Researcher: How can a nanobody grip a surface that mixes exposed aromatic rings with acidic side chains and open stretches of backbone? It has to cover the greasy parts without leaving polar groups stranded. Our target is a bacterial DUF1824 family protein.

Target sequence: MSDENRKLTDHERRLVRWMLEHGESEAVDFLPQLDLAEVTAWRCYCGCASINFQIRGKPAAPPGVHPIADFVFGHEETLSGIFVFENDGILSGLEVYGLAGDAPKSLPEPEALRPF

Starting nanobody: QVQLVESGGGLVQAGGSLRLACIASGRTSSVVAYAWFRQAPGKEREFVAAINSSRDNSYYGESVKGRFTISRDNAKNTVYLQMNRLKPEDTAVYFCAARTAIYLSGGGRVIKDFWGQGTQVTVSS

In silico complex, binder last:
Amino acid sequence: MSDENRKLTDHERRLVRWMLEHGESEAVDFLPQLDLAEVTAWRCYCGCASINFQIRGKPAAPPGVHPIADFVFGHEETLSGIFVFENDGILSGLEVYGLAGDAPKSLPEPEALRPF
Amino acid sequence: QVQLVESGGGLVQAGGSLRLACIASGRTSSVVAYAWFRQAPGKEREFVAAINSSRDNSYYGESVKGRFTISRDNAKNTVYLQMNRLKPEDTAVYFCAARTAIYLSGGGRVIKDFWGQGTQVTVSS
């Protein structure tokens, strides 16, 4: 663990695991990396719930966003998007963004997710 | 940068149909979602519809669900909004939007929205 990385919270781990299990067919192949994942110190300027991963034993993911599990949650003006992404075979992060409005400050429960 | 140009607006009678198009250009590979919004005079901008940039999953505002359909043709870099059974309350300027995600070296990323200039839709009773 680097000096500034942290563990995923229980909520973050449950959510990302659910998303990898219900995403694109290849998303399940990243479950072993989730077991080794730490959350980096990066924070979105907006204060949203998006996070970046560092996988123990692997290099930092190179630049790039290839979504492997892509969903929406919320309704009407709160409709939001959420995806797990990788690049170059390295599980890289969880992005949460607003579709109808502002980016959410907190993560949804898996039960609220619908395919996007 | 992504540039968006809307077209297809106009005057139509209630009960009629209209099809809007939004042509995207520039760095379109960075787009994760396209959306339509609308704004009537004196009202706040309202979400109309969104579509994934690479899949056909789409979501709609309650006031248009069942009447409007968002679609896209990636070969033409074009997003469409088919509007059926139009009502006077659908009168608004309609804007196309693109949400982009650009991952920076060193782990940061930028989420940036690009907007078209809008196209007027007027529905007469």
């Amino acid at each position: 663990m680097s000096d500034e990385n942290r563990k995923l919270t229980d909520h973050e781990r449950r959510l990302v695991r659910w998303m990898l299990e219900h995403g694109e067919s290849e998303a399940v192949d990243f479950l072993p990396q989730l077991d080794l994942a730490e959350v980096t110190a990066w924070r979105c300027y907006c204060g949203c719930a998006s996070i970046n991963f560092q996988i123990r034993g692997k290099p930092a993911a190179p630049p790039g966003v290839h979504p492997i599990a892509d969903f929406v949650f919320g309704h009407e003006e709160t409709l939001s998007g959420i995806f797990v992404f990788e690049n170059d075979g390295i599980l890289s992060g969880l992005e949460v963004y607003g579709l109808a409005g502002d980016a959410p400050k907190s993560l949804p429960e898996p039960e609220a997710l619908r395919p996007f | 940068q992504v540039q968006l140009v809307e077209s297809g607006g106009g005057l139509v009678q209630a009960g009629g149909s209209l099809r809007l198009a939004c042509i995207a250009s520039g760095r379109t590979s960075s787009v994760v979602a396209y959306a339509w919004f609308r704004q009537a005079p004196g009202k706040e901008r309202e979400f109309v519809a969104a579509i994934n940039s690479s899949r056909d999953n789409s979501y709609y505002g309650e006031s248009v669900k069942g009447r409007f359909t968002i679609s896209r043709d990636n070969a033409k870099n074009t997003v469409y909004l088919q509007m059926n059974r139009l009502k006077p309350e659908d009168t608004a300027v309609y804007f196309c939007a693109a949400r982009t995600a650009i991952y920076l070296s060193g782990g940061g990323r930028v989420i940036k929205d690009f907007w078209g200039q809008g196209t007027q839709v007027t529905v007469s009773s």

Modeller: Every structure and outcome here comes from a prediction, and none from an assay. Residues are numbered sequentially along each chain, without an antibody scheme. The binder's CDR2 gathers around target Phe116, while CDR3 lies across target Phe85, Glu95 and Tyr97.

Researcher: The first round pairs Asn57Asp in CDR2 with Gly107Ser in CDR3. What happens?

Modeller: Predicted affinity decreases. Asp57 still rests against target Phe116 but lacks asparagine's hydrogen bond to its backbone, and Ser107 loses glycine's backbone bond to target Asn52. Either swap could be responsible, so the starting sequence remains the working design.

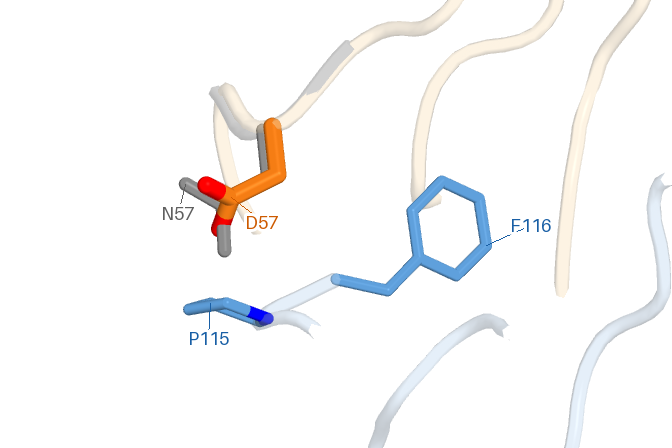
Asn57Asp beside target Pro115 and Phe116, with the old side chain gray, the new one orange and target residues blue. Here and below, any dashes link polar atoms that lie close in one sampled model; the text follows the consensus of the predictions, so the two can differ.

Researcher: What about Ala33Leu in CDR1 with Arg99Gln in CDR3?

Modeller: There is a large decrease in predicted affinity. Gln99 keeps arginine's contact with target Tyr97 but not its bond to the Gly98 backbone. Leu33 touches target Phe116, as alanine did, yet binder Asn52 and Arg55 lose their bonds to that residue's backbone. The bulkier leucine may crowd them, though the swaps aren't separated.

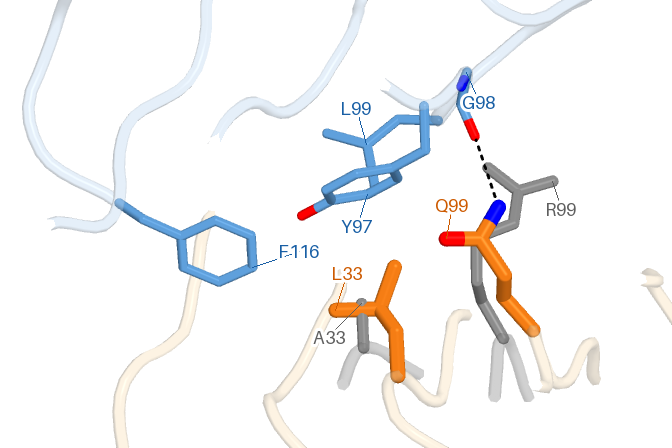
Ala33Leu and Arg99Gln with target Tyr97, Gly98, Leu99 and Phe116.

Researcher: And Ala33Arg together with Asn52Trp in CDR2?

Modeller: Predicted affinity again decreases sharply. The pose shifts and Arg33 leaves target Phe116. Trp52 lies against target Phe83, Tyr97 and Phe116, but forfeits asparagine's hydrogen bonds to Asp70 and the Phe116 backbone. Two big side chains probably overfill this polar junction.

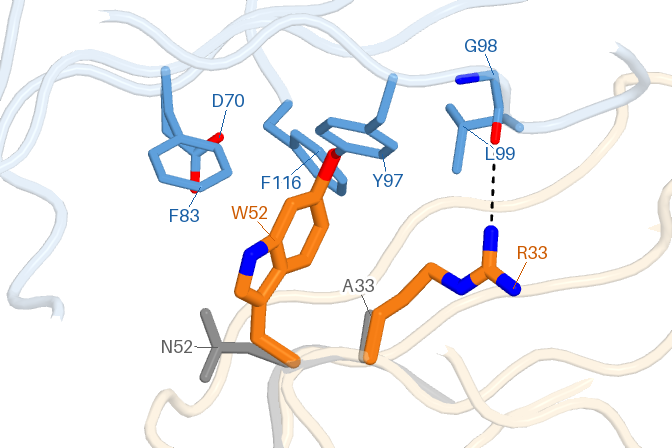
Asn52Trp and Ala33Arg near target Asp70, Phe83, Tyr97 and Phe116, with the old binder laid onto the new pose.

Researcher: Suppose CDR3 gets Arg109Gly.

Modeller: Predicted affinity is essentially unchanged, so the arginine stays. It forms a salt bridge with target Glu95, bonds to Ile51 and Asn52, and leans on Trp42 and Phe85, whereas glycine only grazes the surface. Binder Tyr103 and Gly108 find new backbone bonds, which may compensate. A residue with many contacts can still be dispensable.

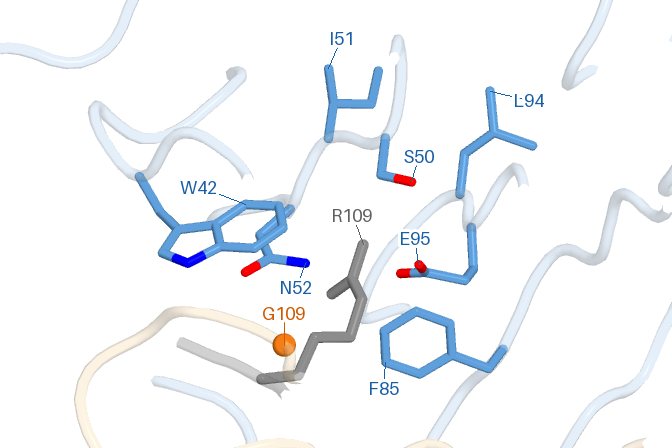
Arg109Gly with target Trp42, Ile51, Asn52, Phe85 and Glu95.

Researcher: How does Asn52Thr fare by itself?

Modeller: It brings a steep decrease in predicted affinity, and no reliable binding arrangement emerges. Threonine is polar too, but shorter and branched, so it presumably cannot bridge target Asp70 and the Phe116 backbone as asparagine's amide does.

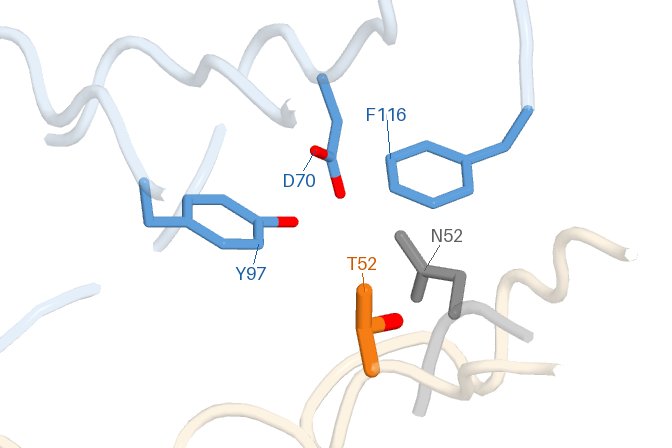
Asn52Thr with target Asp70, Tyr97 and Phe116.

Researcher: Next, Arg55Ile in CDR2 with Gly107His.

Modeller: Predicted affinity decreases greatly, and the placement of the nanobody becomes uncertain. Isoleucine cannot reproduce arginine's salt bridge to target Glu24 or its bond to the Phe116 backbone, and histidine adds bulk where glycine approached target Asn52. Their shares of the loss are unknown.

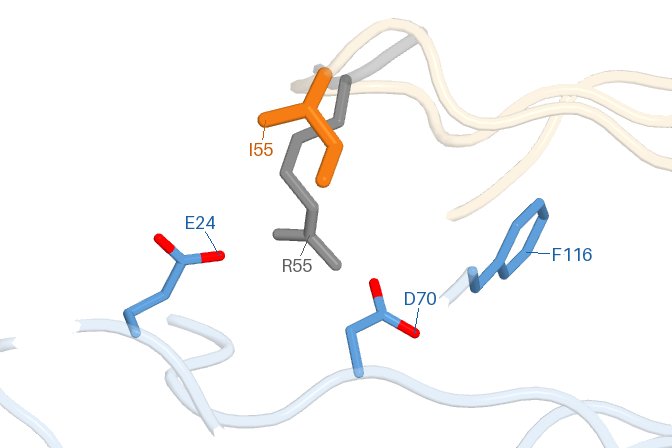
Arg55Ile with target Glu24, Asp70 and Phe116.

Researcher: What does Tyr59Pro do in CDR2?

Modeller: The decrease in predicted affinity is large. Tyrosine spans target Val72, Leu79, Arg114 and Phe116 and bonds to the Pro115 backbone. Proline keeps only Leu79 and Phe116, and binder Ala33, Asn52 and Arg55 also lose contacts with Phe116. Its constrained backbone may disturb the whole segment.

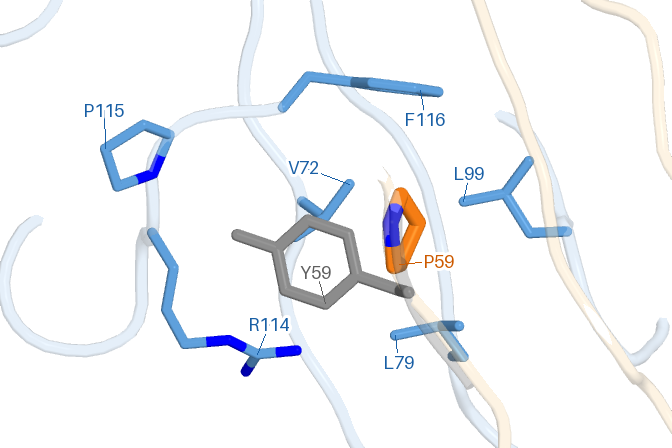
Tyr59Pro with target Val72, Leu79, Arg114, Pro115 and Phe116.

Researcher: And Arg55Lys with Tyr59Ile?

Modeller: That pair decreases predicted affinity. Lys55 preserves the links to target Glu24 and Phe116, while Ile59 reaches only Val72 and Leu79, losing the end of the target chain. The contacts point toward isoleucine as the cause, without proving it.

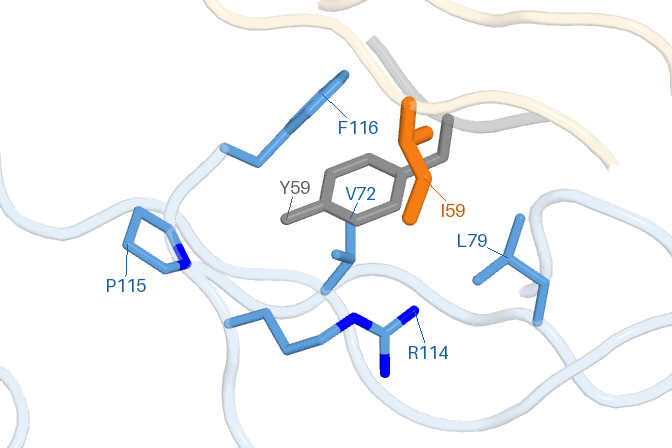
Tyr59Ile with target Val72, Leu79, Arg114, Pro115 and Phe116.

Researcher: Take Ala101Val and Lys112Glu, both in CDR3.

Modeller: Predicted affinity increases, and both enter the working design. Alanine had no steady contact, but valine reaches target Phe83 and Glu95, plausibly covering more nonpolar surface. Residue 112 makes no lasting contact in either form, although an indirect effect of reversing its charge remains possible.

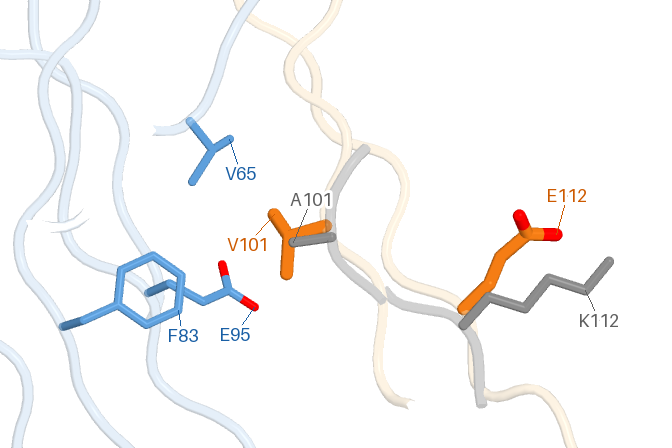
Ala101Val and Lys112Glu with target Val65, Phe83 and Glu95.

Researcher: What comes of Arg99Phe?

Modeller: An increase in predicted affinity, so it is carried forward. Phenylalanine gives up the bond to target Gly98 but sits against both Tyr97 and Leu99. That aromatic and aliphatic patch seems to suit a nonpolar ring better than a charge. Binder Tyr59 also rearranges, letting go of target Pro115 and Phe116.

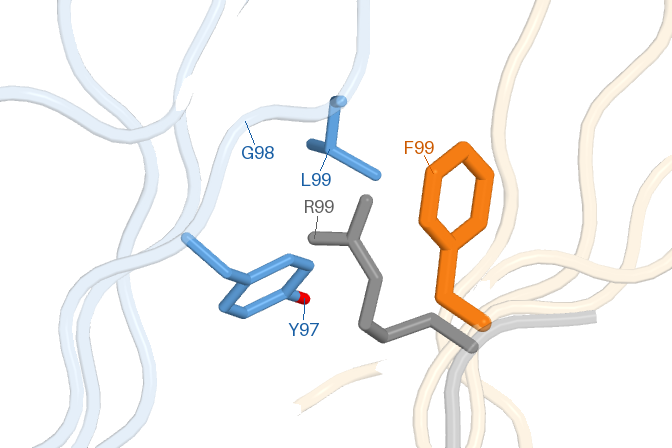
Arg99Phe with target Tyr97, Gly98 and Leu99.

Researcher: Now Asn57Arg with Ile102Val in CDR3.

Modeller: Predicted affinity holds level, and neither is adopted. Arg57 stays against target Phe116 without the backbone hydrogen bond, suggesting that this bond is expendable here. Neither residue at binder position 102 steadily touches the target.

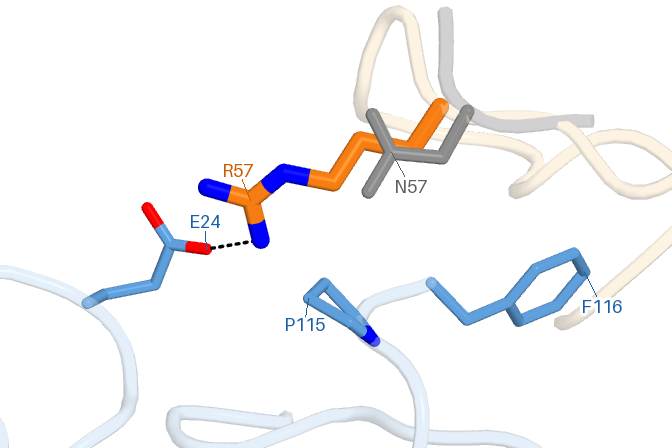
Asn57Arg with target Glu24, Pro115 and Phe116.

Researcher: How about Arg55His with Tyr59Trp?

Modeller: There is no real change in predicted affinity, or to the working design. His55 replaces the salt bridge to target Glu24 with a hydrogen bond. Trp59 drops tyrosine's current contacts with target His75 and Leu79, keeps Arg114, and picks up Val72, Pro115 and Phe116. The exchanges appear to balance.

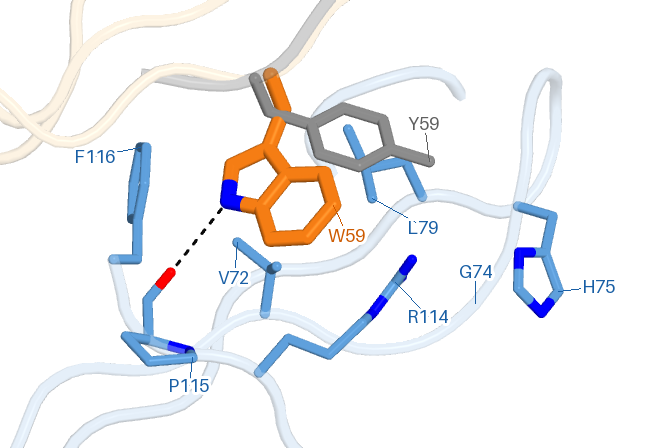
Tyr59Trp with target Val72, His75, Leu79, Arg114, Pro115 and Phe116.

Researcher: And Tyr59Asn with Tyr103Phe in CDR3?

Modeller: Predicted affinity stays about the same, so both tyrosines remain. Asn59 trades tyrosine's contacts for a hydrogen bond to target Arg114. Phe103 still covers target Pro63, Gly64 and Val65, without the bond to the Val65 backbone. Neither the ring at 59 nor the hydroxyl at 103 looks essential.

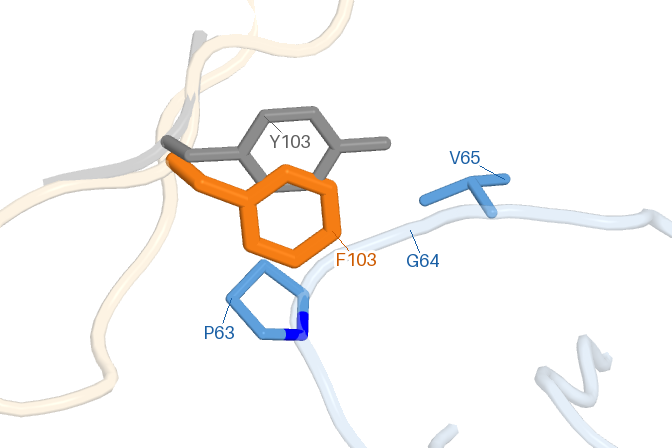
Tyr103Phe with target Pro63, Gly64 and Val65.

Researcher: What of Arg55Tyr with Tyr103His?

Modeller: They leave predicted affinity much as it was and are set aside. Tyr55 loses the salt bridge but rests on target Glu24 and bonds to His66 and the Pro67 backbone. His103 stays on target Pro63 and Gly64, moving its hydrogen bond from Val65 to Gly64. Both positions seem able to find alternative partners.

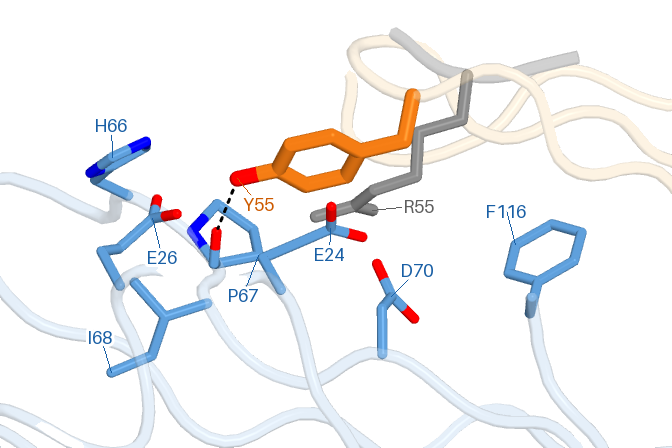
Arg55Tyr with target Glu24, His66, Pro67 and Phe116.

Researcher: Consider Arg109Pro.

Modeller: Predicted affinity increases, and proline joins the working design. Arginine's hydrogen bonds and its salt bridge to target Glu95 give way to nonpolar contact with Val65 and Phe85. Binder Val110 now meets target Trp42, and Tyr59 regains Pro115 and Phe116. Since glycine merely matched arginine earlier, the gain probably comes from proline's packing or its stiffening of the loop.

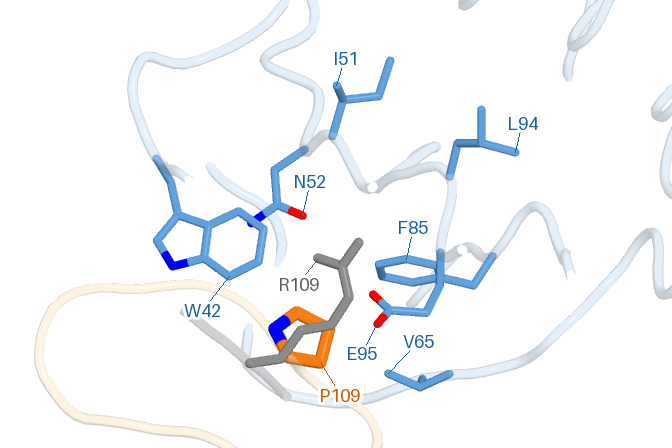
Arg109Pro with target Trp42, Asn52, Val65, Phe85 and Glu95.

Researcher: What does Tyr103Leu give?

Modeller: Much the same predicted affinity, so tyrosine is retained. Leucine touches target Gly64 but loses Pro63 and the backbone hydrogen bond. The contacts don't explain why this costs so little.

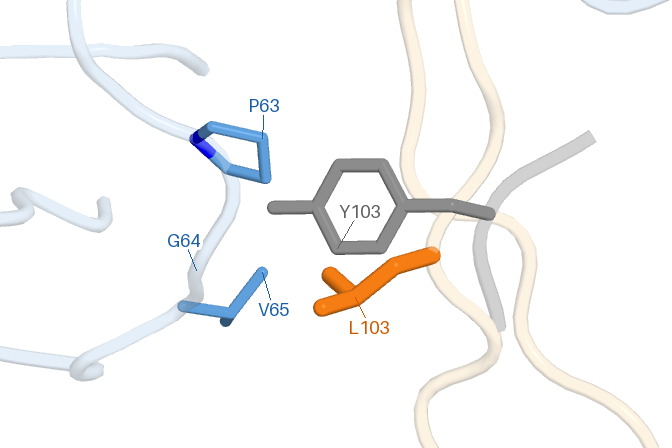
Tyr103Leu with target Pro63, Gly64 and Val65.

Researcher: And Arg55Lys alone?

Modeller: Predicted affinity barely moves, and arginine stays. Lysine keeps the salt bridge to target Glu24 and the bond to the Phe116 backbone, though not the packing against Phe116. This supports blaming Tyr59Ile for the earlier pair's loss, albeit in a different background.

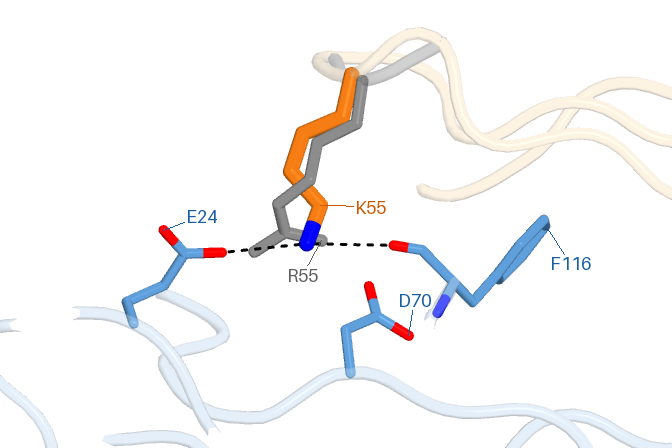
Arg55Lys with target Glu24, Asp70 and Phe116.

Researcher: Which design comes out best overall?

Modeller: The one carrying Arg99Phe, Ala101Val, Arg109Pro and Lys112Glu. Its predicted affinity is far above the start's, and its interface is modelled with confidence.

Final nanobody: QVQLVESGGGLVQAGGSLRLACIASGRTSSVVAYAWFRQAPGKEREFVAAINSSRDNSYYGESVKGRFTISRDNAKNTVYLQMNRLKPEDTAVYFCAAFTVIYLSGGGPVIEDFWGQGTQVTVSS

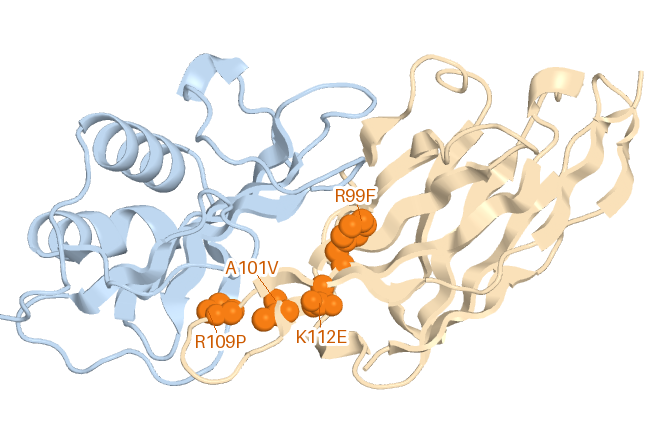
The whole final complex, with the target pale blue, the binder pale orange and side chains that differ from the start as orange spheres.

Researcher: So what does this target want from a binder?

Modeller: The predictions favor a precise polar grip around target Phe116. Binder Asn52 is the clearest requirement, bridging that backbone and target Asp70, with a small Ala33 nearby. Position 55 accepts several side chains that can hydrogen bond, and the tolerated residues at 59 all reach target Arg114.

In CDR3 they favor nonpolar contact: Phe99 on target Tyr97 and Leu99, Pro109 on Val65 and Phe85, and probably Val101, which ends up against Val65. Position 103 is permissive.

They disfavor threonine at 52 and proline at 59, and probably tryptophan at 52 and isoleucine at 59. Enlarging Ala33 or Gly107, or introducing Ile55 or Asp57, also looks risky, though each appears only in a paired swap.